Target, the PA2169 family four-helix-bundle protein from Litorimonas: MSQTPPAETQIQINILNDITQTMIDSYNGYKTCLQDFQNDNALYVRFTERANSRSQIISEFQSAVEELGGEPKTEGSISGAAHRGLIKFTTLFQDDAKAACQAIDDGEAFLAEKIKEALRTPELLPRTETLLNKALKGAQQGELFANVLESSL

Starting minibinder: MTENERRVAKWRRRLRYRRNLLRAFETNGQLTPATRAAIEARIGQLLTLIEVGEREIREEAAA

Computed backbone of the complex, before any changes:
């Protein structure tokens, strides 16, 4: 039996894994913000909801990679220490909540653009396209969430 | 101003902020290699977002 996926299947695997890695980065960003918001129940709940939603779609991407015969990404491209350092040092110069909102907003916008570029790939499988569109809606909702929350601060 | 113009203006402000942040941390001696890499990664992401947004603005103007 073949141990190497066909070229078109490998394209699906590479796309799904690239987006998975970026989504793990955003998930870790949400988790890092939660560590800083333990004394603000409203923000904690809202960020927890975003983190949980992101984790669910990450799992769906990982399952799709496995079904295609690939090895799913389980780590982001930015270390947890780097995430924590970026947010912590940013708060030396502005409000914790506003800094978190801006970091989330920028990250979600970047995720959305990566997904849009992936959707331009010729010959995407229907499941890959469905998952990419689901992830795109999630990223756009995350960008809106961060913008609305920031404007309320 | 169009939505794409607003988003690009936002990202240009945040790019300026991140560059200032990097300089401030260097000046204060608080910049670790991991933190530098994270700030520079975000700078790269913002540059990508600006480039895409500016392309979209040009395409809107040509339509």
């Amino acid at each position: 039996m073949s141990q190497t996926p066909p070229a078109e299947t490998q394209i699906q695997i590479n796309i799904l894994n690239d987006i998975t890695q970026t989504m793990i980065d955003s998930y870790n960003g949400y988790k890092t913000c939660l560590q800083d918001f333990q004394n603000d129940n409203a923000l904690y709940v809202r960020f927890t909801e975003r983190a949980n939603s992101r984790s669910q779609i990450i799992s769906e991407f990982q399952s799709a990679v496995e079904e295609l015969g690939g090895e799913p990404k389980t780590e982001g491209s930015i270390s947890g220490a780097a995430h924590r350092g970026l947010i912590k040092f940013t708060t030396l110069f502005q409000d914790d909540a506003k800094a978190a909102c801006q970091a989330i907003d920028d990250g979600e916008a970047f995720l959305a653009e990566k997904i849009k570029e992936a959707l331009r790939t010729p010959e995407l499988l229907p499941r890959t396209e469905t998952l990419l569109n689901k992830a795109l809606k999630g990223a756009q909702q995350g960008e809106l969430f961060a913008n609305v929350l920031e404007s309320s601060l | 101003m169009t939505e794409n113009e607003r988003r690009v203006a936002k990202w240009r402000r945040r790019l300026r902020y991140r560059r200032n942040l990097l300089r401030a941390f260097e000046t204060n001696g608080q910049l670790t290699p991991a933190t530098r890499a994270a700030i520079e990664a975000r700078i790269g992401q913002l540059l990508t977002l600006i480039e895409v947004g500016e392309r979209e603005i040009r395409e809107e103007a040509a339509a």

All structures and binding outcomes here are computational predictions, and none has been measured.

## Variant 1

Q: The binder's R55, on its second helix, lies near a like charge, the target's R120. Would swapping R to E at position 55 make a stronger or a weaker candidate?

A: Weaker, by prediction. E55 finds no lasting partner, and the binder's R42 stops resting against target D106. Reversing the charge creates no salt bridge here, and the starting design remains the current lead.

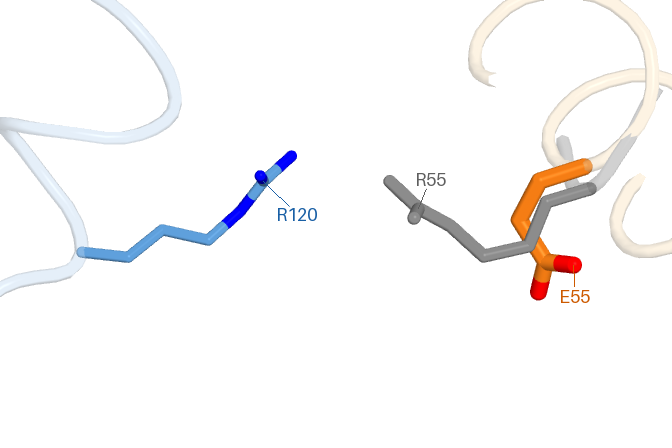
R to E at position 55 beside target R120, with the old side chain gray, the new one orange and target residues blue. Dashes in these pictures mark polar contacts in a single prediction; the description keeps to bonds found in a majority of the models.

## Variant 2

Q: Binder L49 rests against target A109 and F110. Does L to Y at position 49 bring stronger binding?

A: No, predicted binding weakens sharply, and the binder cannot be placed reliably. Tyrosine's ring may be too bulky for this nonpolar patch.

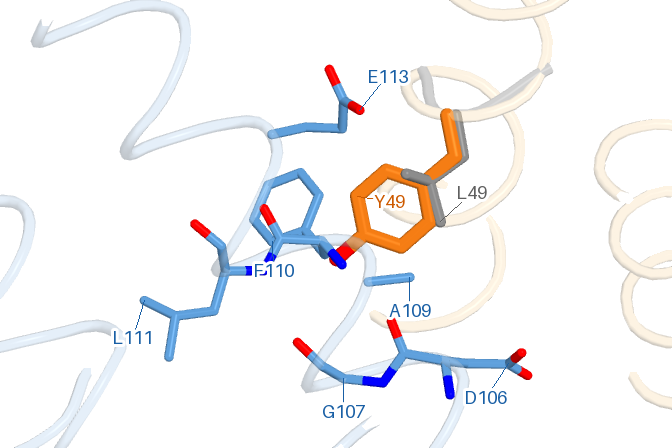
L to Y at position 49, overlaid on the earlier pose, near target A109 and F110.

## Variant 3

Q: K10, on the binder's first helix, forms a salt bridge with target D105. Could K to R at position 10 weaken the interaction?

A: Yes, the prediction is that it does. The pose becomes uncertain, so contacts cannot explain why. Keeping the positive charge is apparently not enough.

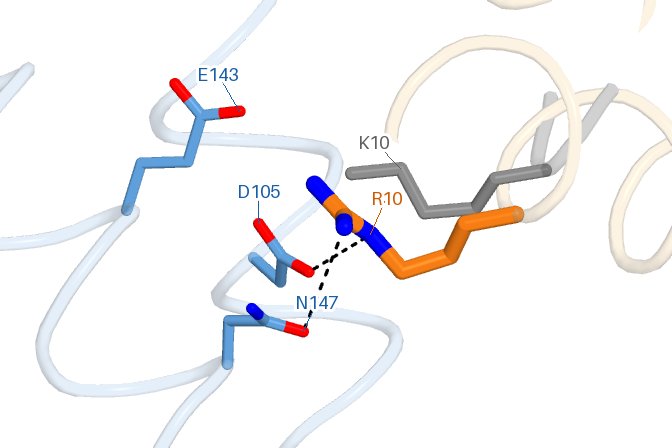
K to R at position 10, with target D105, E143 and N147.

## Variant 4

Q: Binder K10 pairs with target D105, A38 touches A82, L49 meets A109 and F110, and R55 lies near R120. Is binding preserved, improved or reduced by K to R at position 10, A to L at 38, L to I at 49 and R to G at 55?

A: Predicted binding is reduced, with no dependable pose. The swap at 10 hurt alone, but the others may contribute.

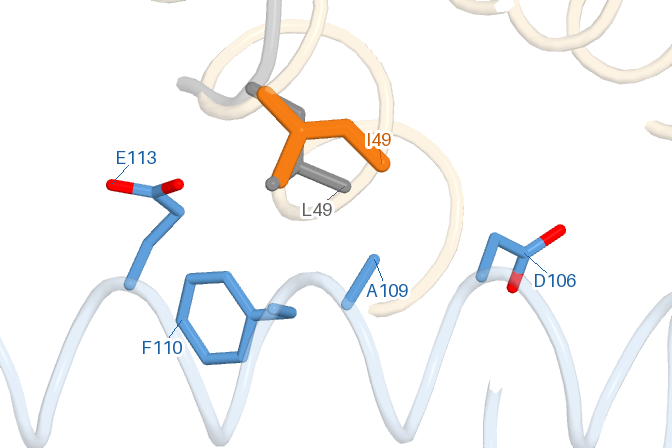
L to I at position 49, with target D106, A109, F110 and E113.

## Variant 5

Q: Binder R42 hydrogen-bonds to the backbone of target A103 and leans on D106. Does R to H at position 42 help or hurt?

A: It helps predicted binding, and this variant becomes the current lead. H42 sits against both residues and hydrogen-bonds to D106, while binder L49 now reaches D106 too. The compact ring probably fits here better than a long arginine.

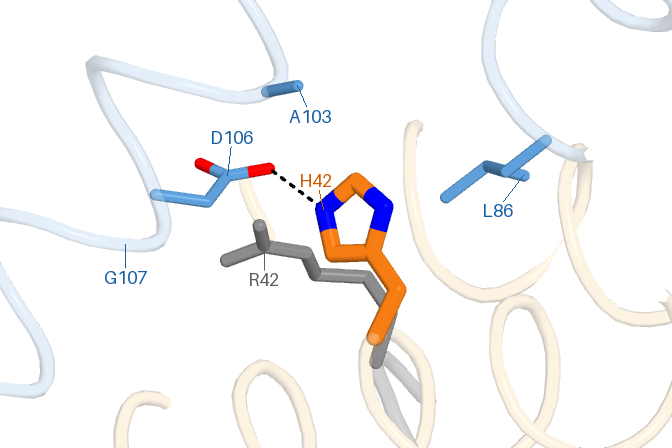
R to H at position 42, with target L86, A103, D106 and G107.

## Variant 6

Q: Binder A34 grazes target A82. What consequence does A to N at position 34 have?

A: Predicted binding is about unchanged, so the current lead stays. N34 only brushes target S79, A81 and A82, probably too lightly to matter.

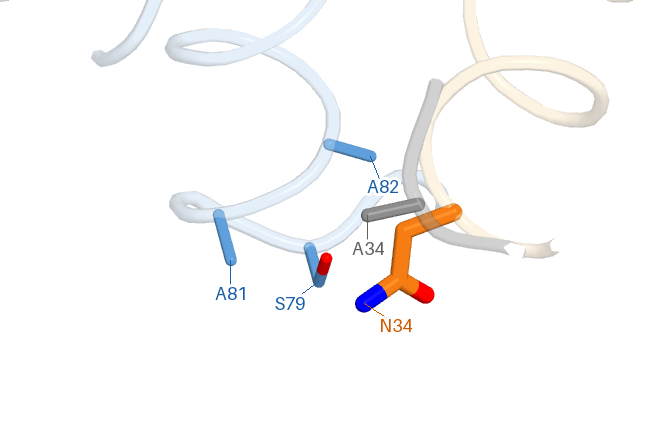
A to N at position 34, with target S79, A81 and A82.

## Variant 7

Q: In the current lead, binder A38 presses against target A82 and L86. Would G in place of A at position 38 make a stronger or a weaker candidate?

A: Stronger, the prediction suggests, and the swap is carried forward. G38 hardly meets either residue, but binder H42 gains target L86 and F25 gains K88, while L21 loses F93. Removing the methyl group may let the helix settle more snugly.

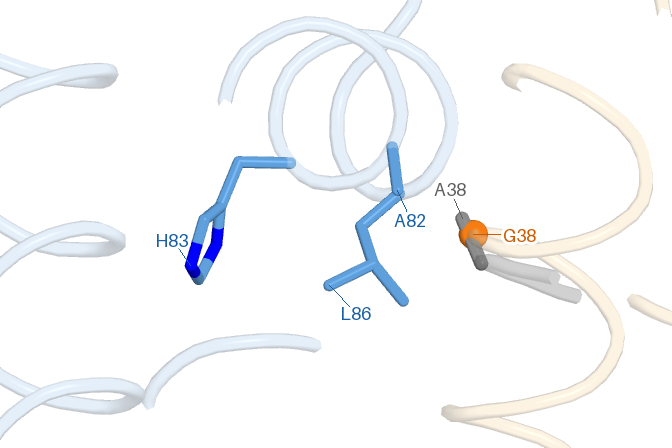
A to G at position 38, with target A82, H83 and L86.

## Variant 8

Q: Binder V52 lies against target E113. Does V to I at position 52 strengthen binding?

A: No, predicted binding roughly matches the current lead, which stays. I52 keeps the same partner. Binder Y17, L21 and F25 pick up target Q94, F93 and F89, and F25 leaves K88, with no apparent net benefit.

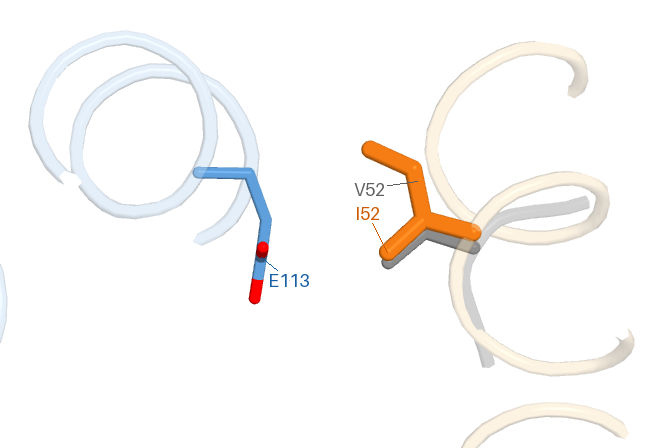
V to I at position 52, with target E113.

## Variant 9

Q: Binder R7 forms a salt bridge with target E143, I39 skims G85, V52 meets E113, and R55 neighbors R120. Could R to H at position 7, I to Q at 39, V to T at 52 and R to Y at 55 weaken the interaction?

A: Yes, they are predicted to weaken it greatly. Q39 reaches target F89 and T52 keeps E113, but H7 and Y55 have no stable partners. The lost salt bridge is a plausible cause, though it is not isolated.

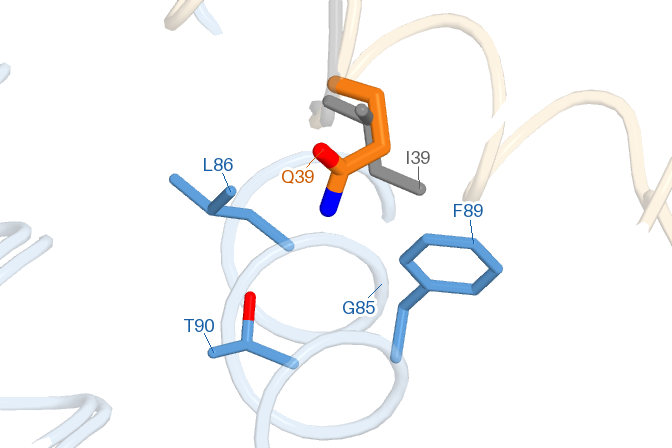
I to Q at position 39, with target G85, L86, F89 and T90.

## Variant 10

Q: Binder Q45 rests on target F110. Is binding preserved, improved or reduced after Q to F at position 45?

A: Reduced, in the model. Yet F45 touches target G107 as well as F110, and binder F25, T35 and I39 all gain F89, with F25 leaving K88. These contacts do not explain the decline, though a rigid ring may fit awkwardly.

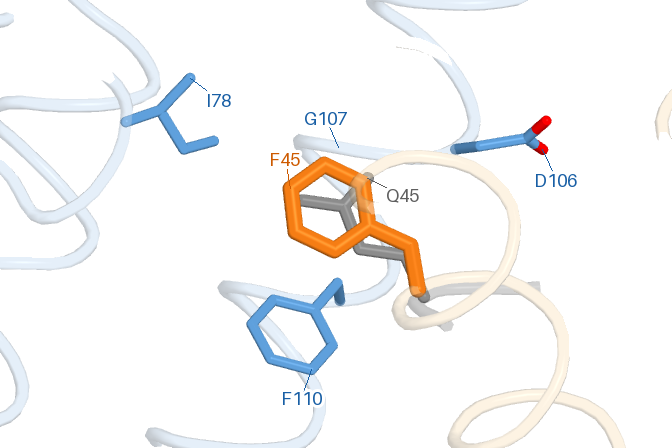
Q to F at position 45, with target I78, D106, G107 and F110.

## Variant 11

Q: Binder L21 has no consistent partner, T35 skims target G85 and K88, I39 skims G85, and R55 is near R120. Do L to I at position 21, T to V at 35, I to L at 39 and R to W at 55 help or hurt?

A: They hurt predicted binding. I21, V35 and L39 all reach target F89, and I21 also meets F93, while W55 holds nothing steadily. More nonpolar contact does not guarantee a better design, and no single swap can be blamed.

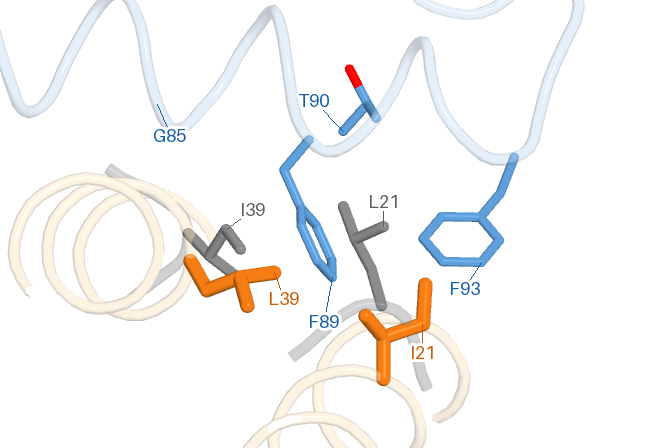
L to I at position 21 and I to L at 39, with target G85, F89, T90 and F93.

## Variant 12

Q: Binder R14 forms salt bridges with target D105, D106 and E150 and touches Q102. A41 grazes I78, H42 bonds to D106 beside L86 and A103, and Q45 meets F110. What follows from R to D at position 14, A to S at 41, H to F at 42 and Q to E at 45?

A: Predicted binding becomes much weaker, and no trustworthy pose emerges. D14 would face acidic residues, and F42 cannot supply histidine's hydrogen bond. Either could contribute.

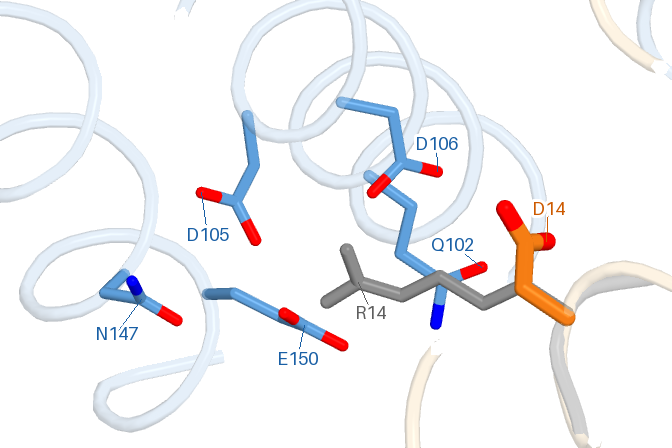
R to D at position 14, overlaid on the earlier pose, near target D105, D106 and E150.

## Variant 13

Q: Binder R18 hydrogen-bonds to the backbone of target L86, A34 touches A81, I39 skims G85, and L49 meets D106, A109 and F110. Would R to F at position 18, A to K at 34, I to V at 39 and L to F at 49 make a stronger or a weaker candidate?

A: Far weaker, by prediction, with the pose unresolved. A ring at 49 again accompanies a large decline, although the other swaps cloud the cause.

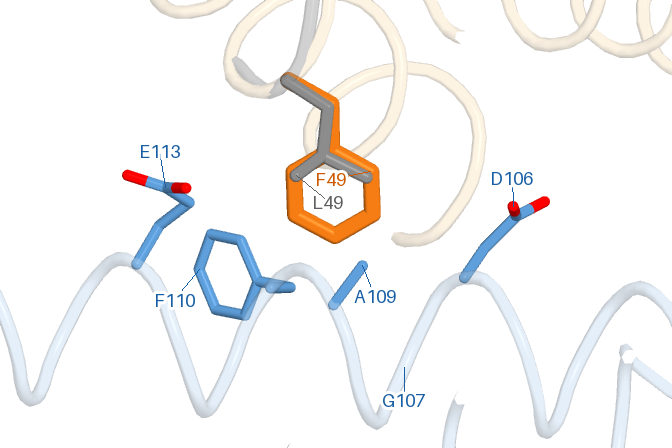
L to F at position 49, overlaid on the earlier pose, near target D106, A109 and F110.

## Variant 14

Q: Binder H42 nestles against target L86, A103 and D106, hydrogen-bonding to D106. Does H to R at position 42, now alongside G38, bring stronger binding?

A: No, predicted binding falls steeply. R42 keeps those neighbors but bonds to the A103 backbone instead. Binder W11 loses its hydrogen bond to D106, and L49 loses touch with it too. Gains at target F89, L92 and F93 do not compensate, suggesting that histidine supports a wider network around D106.

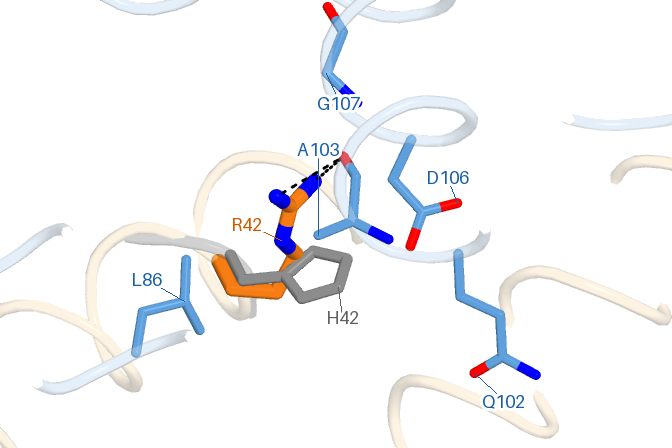
H to R at position 42, with target L86, A103 and D106.

## Variant 15

Q: Binder K10 pairs with target D105, and R14 with D105, D106 and E150. A37 grazes A82, and E56 sits near the like-charged E113. Could K to L at position 10, R to L at 14, A to S at 37 and E to K at 56 weaken the interaction?

A: Yes, severely in the prediction, which settles on no clear pose. Leucines cannot form salt bridges, so losing the partners of the acidic patch is a likely, though unproven, cause.

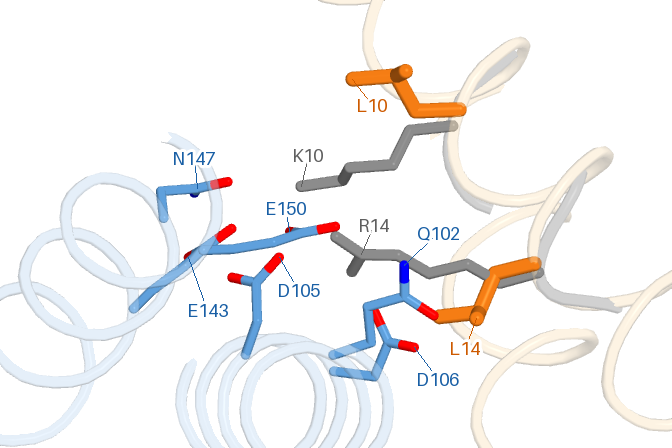
R to L at position 14 and K to L at 10, overlaid on the earlier pose, near target D105, D106 and E150.

## Variant 16

Q: Binder Y17 has no regular partner, F25 touches target K88, Q45 rests on F110, and E56 is near E113. Is binding preserved, improved or reduced by Y to R at position 17, F to L at 25, Q to M at 45 and E to D at 56?

A: Predicted binding is improved, and all four enter the current lead. R17 brushes target Q94 and Q102, L25 meets F89, M45 keeps F110, and D56 has no lasting contact. Binder L21 regains F93, and T35 settles against G85 and F89. Better nonpolar fit and less charge repulsion may both help, but the credit cannot be divided.

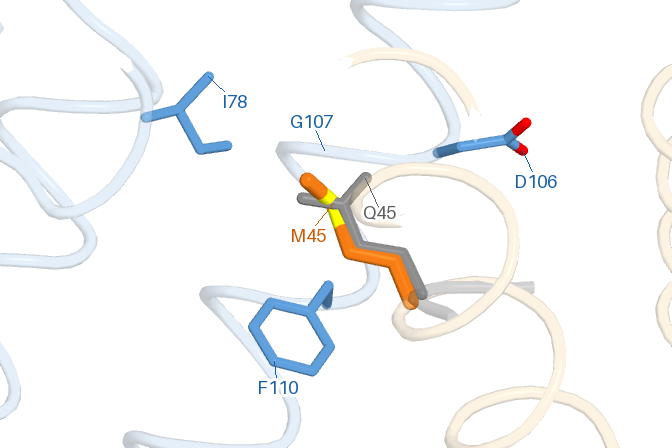
Q to M at position 45, with target I78, D106, G107 and F110.

## Variant 17

Q: Binder G38 skims target A82 and L86, T48 touches F110, V52 meets E113, and R55 neighbors R120. Do G to I at position 38, T to D at 48, V to N at 52 and R to L at 55 help or hurt?

A: They hurt predicted binding badly, leaving the pose in doubt. Isoleucine may crowd a spot where glycine outdid alanine, and aspartate may suit F110 poorly, but neither is tested alone.

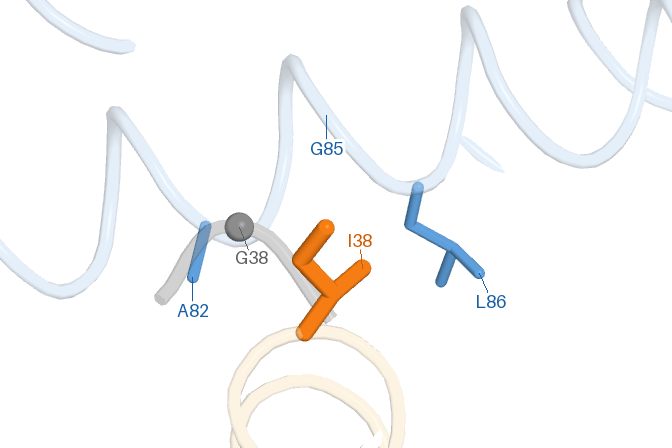
G to I at position 38, with target A82, G85 and L86.

## Variant 18

Q: Binder K10 pairs with target D105, T35 touches G85 and F89, A41 meets I78, and L46 meets D106. What consequence do K to R at position 10, T to V at 35, A to V at 41 and L to M at 46 have?

A: Predicted binding becomes much weaker. The new residues keep those partners, except that V35 loses G85. However, binder W11 and L49 both let go of D106, echoing variant 14. That disturbance may matter, though its source is unclear.

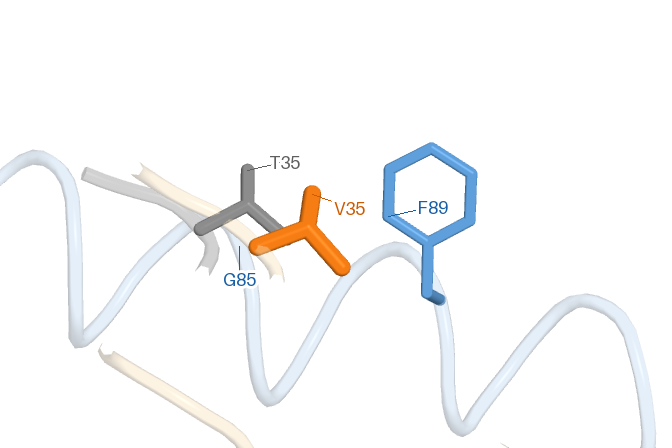
T to V at position 35, with target G85 and F89.

## Variant 19

Q: Q30, in the binder's loop, lightly touches target F89. Would Q to D at position 30 make a stronger or a weaker candidate?

A: Neither; it is predicted to be about equivalent, and the current lead stays. D30 has no steady partner, binder L21 loses target F93, and T35 loses G85. These contacts appear to matter little here.

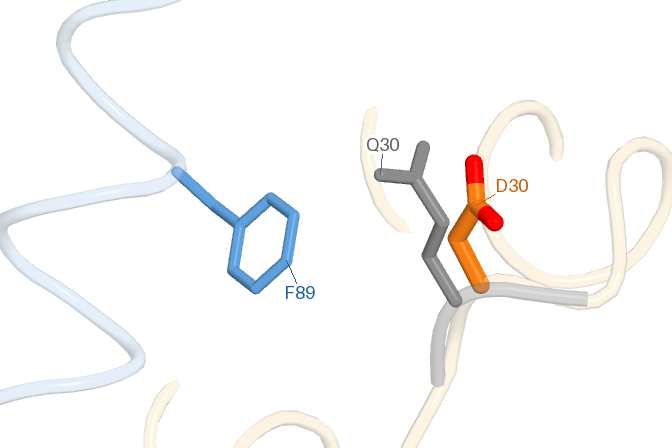
Q to D at position 30, with target F89.

## What the target wants

The best design is variant 16, which carries R17, L25, G38, H42, M45 and D56. It is predicted to bind far better than the start, with a confidently modelled interface.

Final sequence: MTENERRVAKWRRRLRRRRNLLRALETNGQLTPATRAGIEAHIGMLLTLIEVGERDIREEAAA

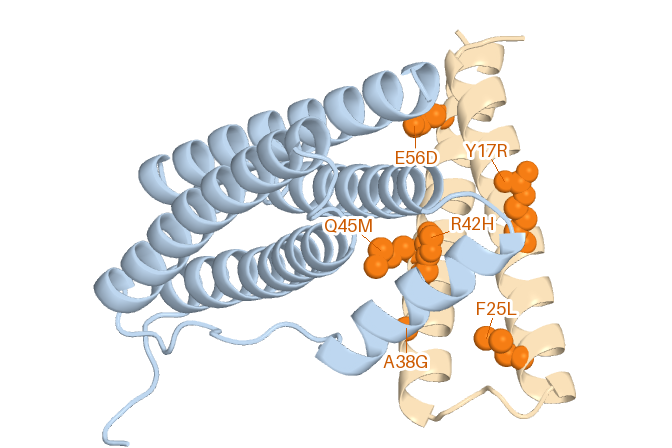
The final complex, with the target pale blue, the binder pale orange and side chains that differ from the start as orange spheres.

The predictions favor positive side chains facing the target's acidic residues: binder R7 for E143, K10 for D105, and R14 for D105, D106 and E150. Lysine is preferred to arginine at 10, while the evidence for 7 and 14 comes from combined swaps. Target D106 appears central, with hydrogen bonds from binder W11 and H42 and contact from L46 and L49. Histidine at 42 and glycine at 38 have the clearest individual support.

The favored design covers the nonpolar surface with moderately sized side chains: binder L21, L25 and T35 around target F89, and M45, T48 and L49 around F110. Binder positions 30, 34 and 52 each tolerate the one swap tried alone there.

The predictions argue against aromatic rings at binder positions 45 and 49, arginine at 42 and, less directly, bulk at 38 or loss of the salt bridges. R55 looks poorly placed beside target R120, yet every variant replacing it fares worse, so the predictions favor keeping it.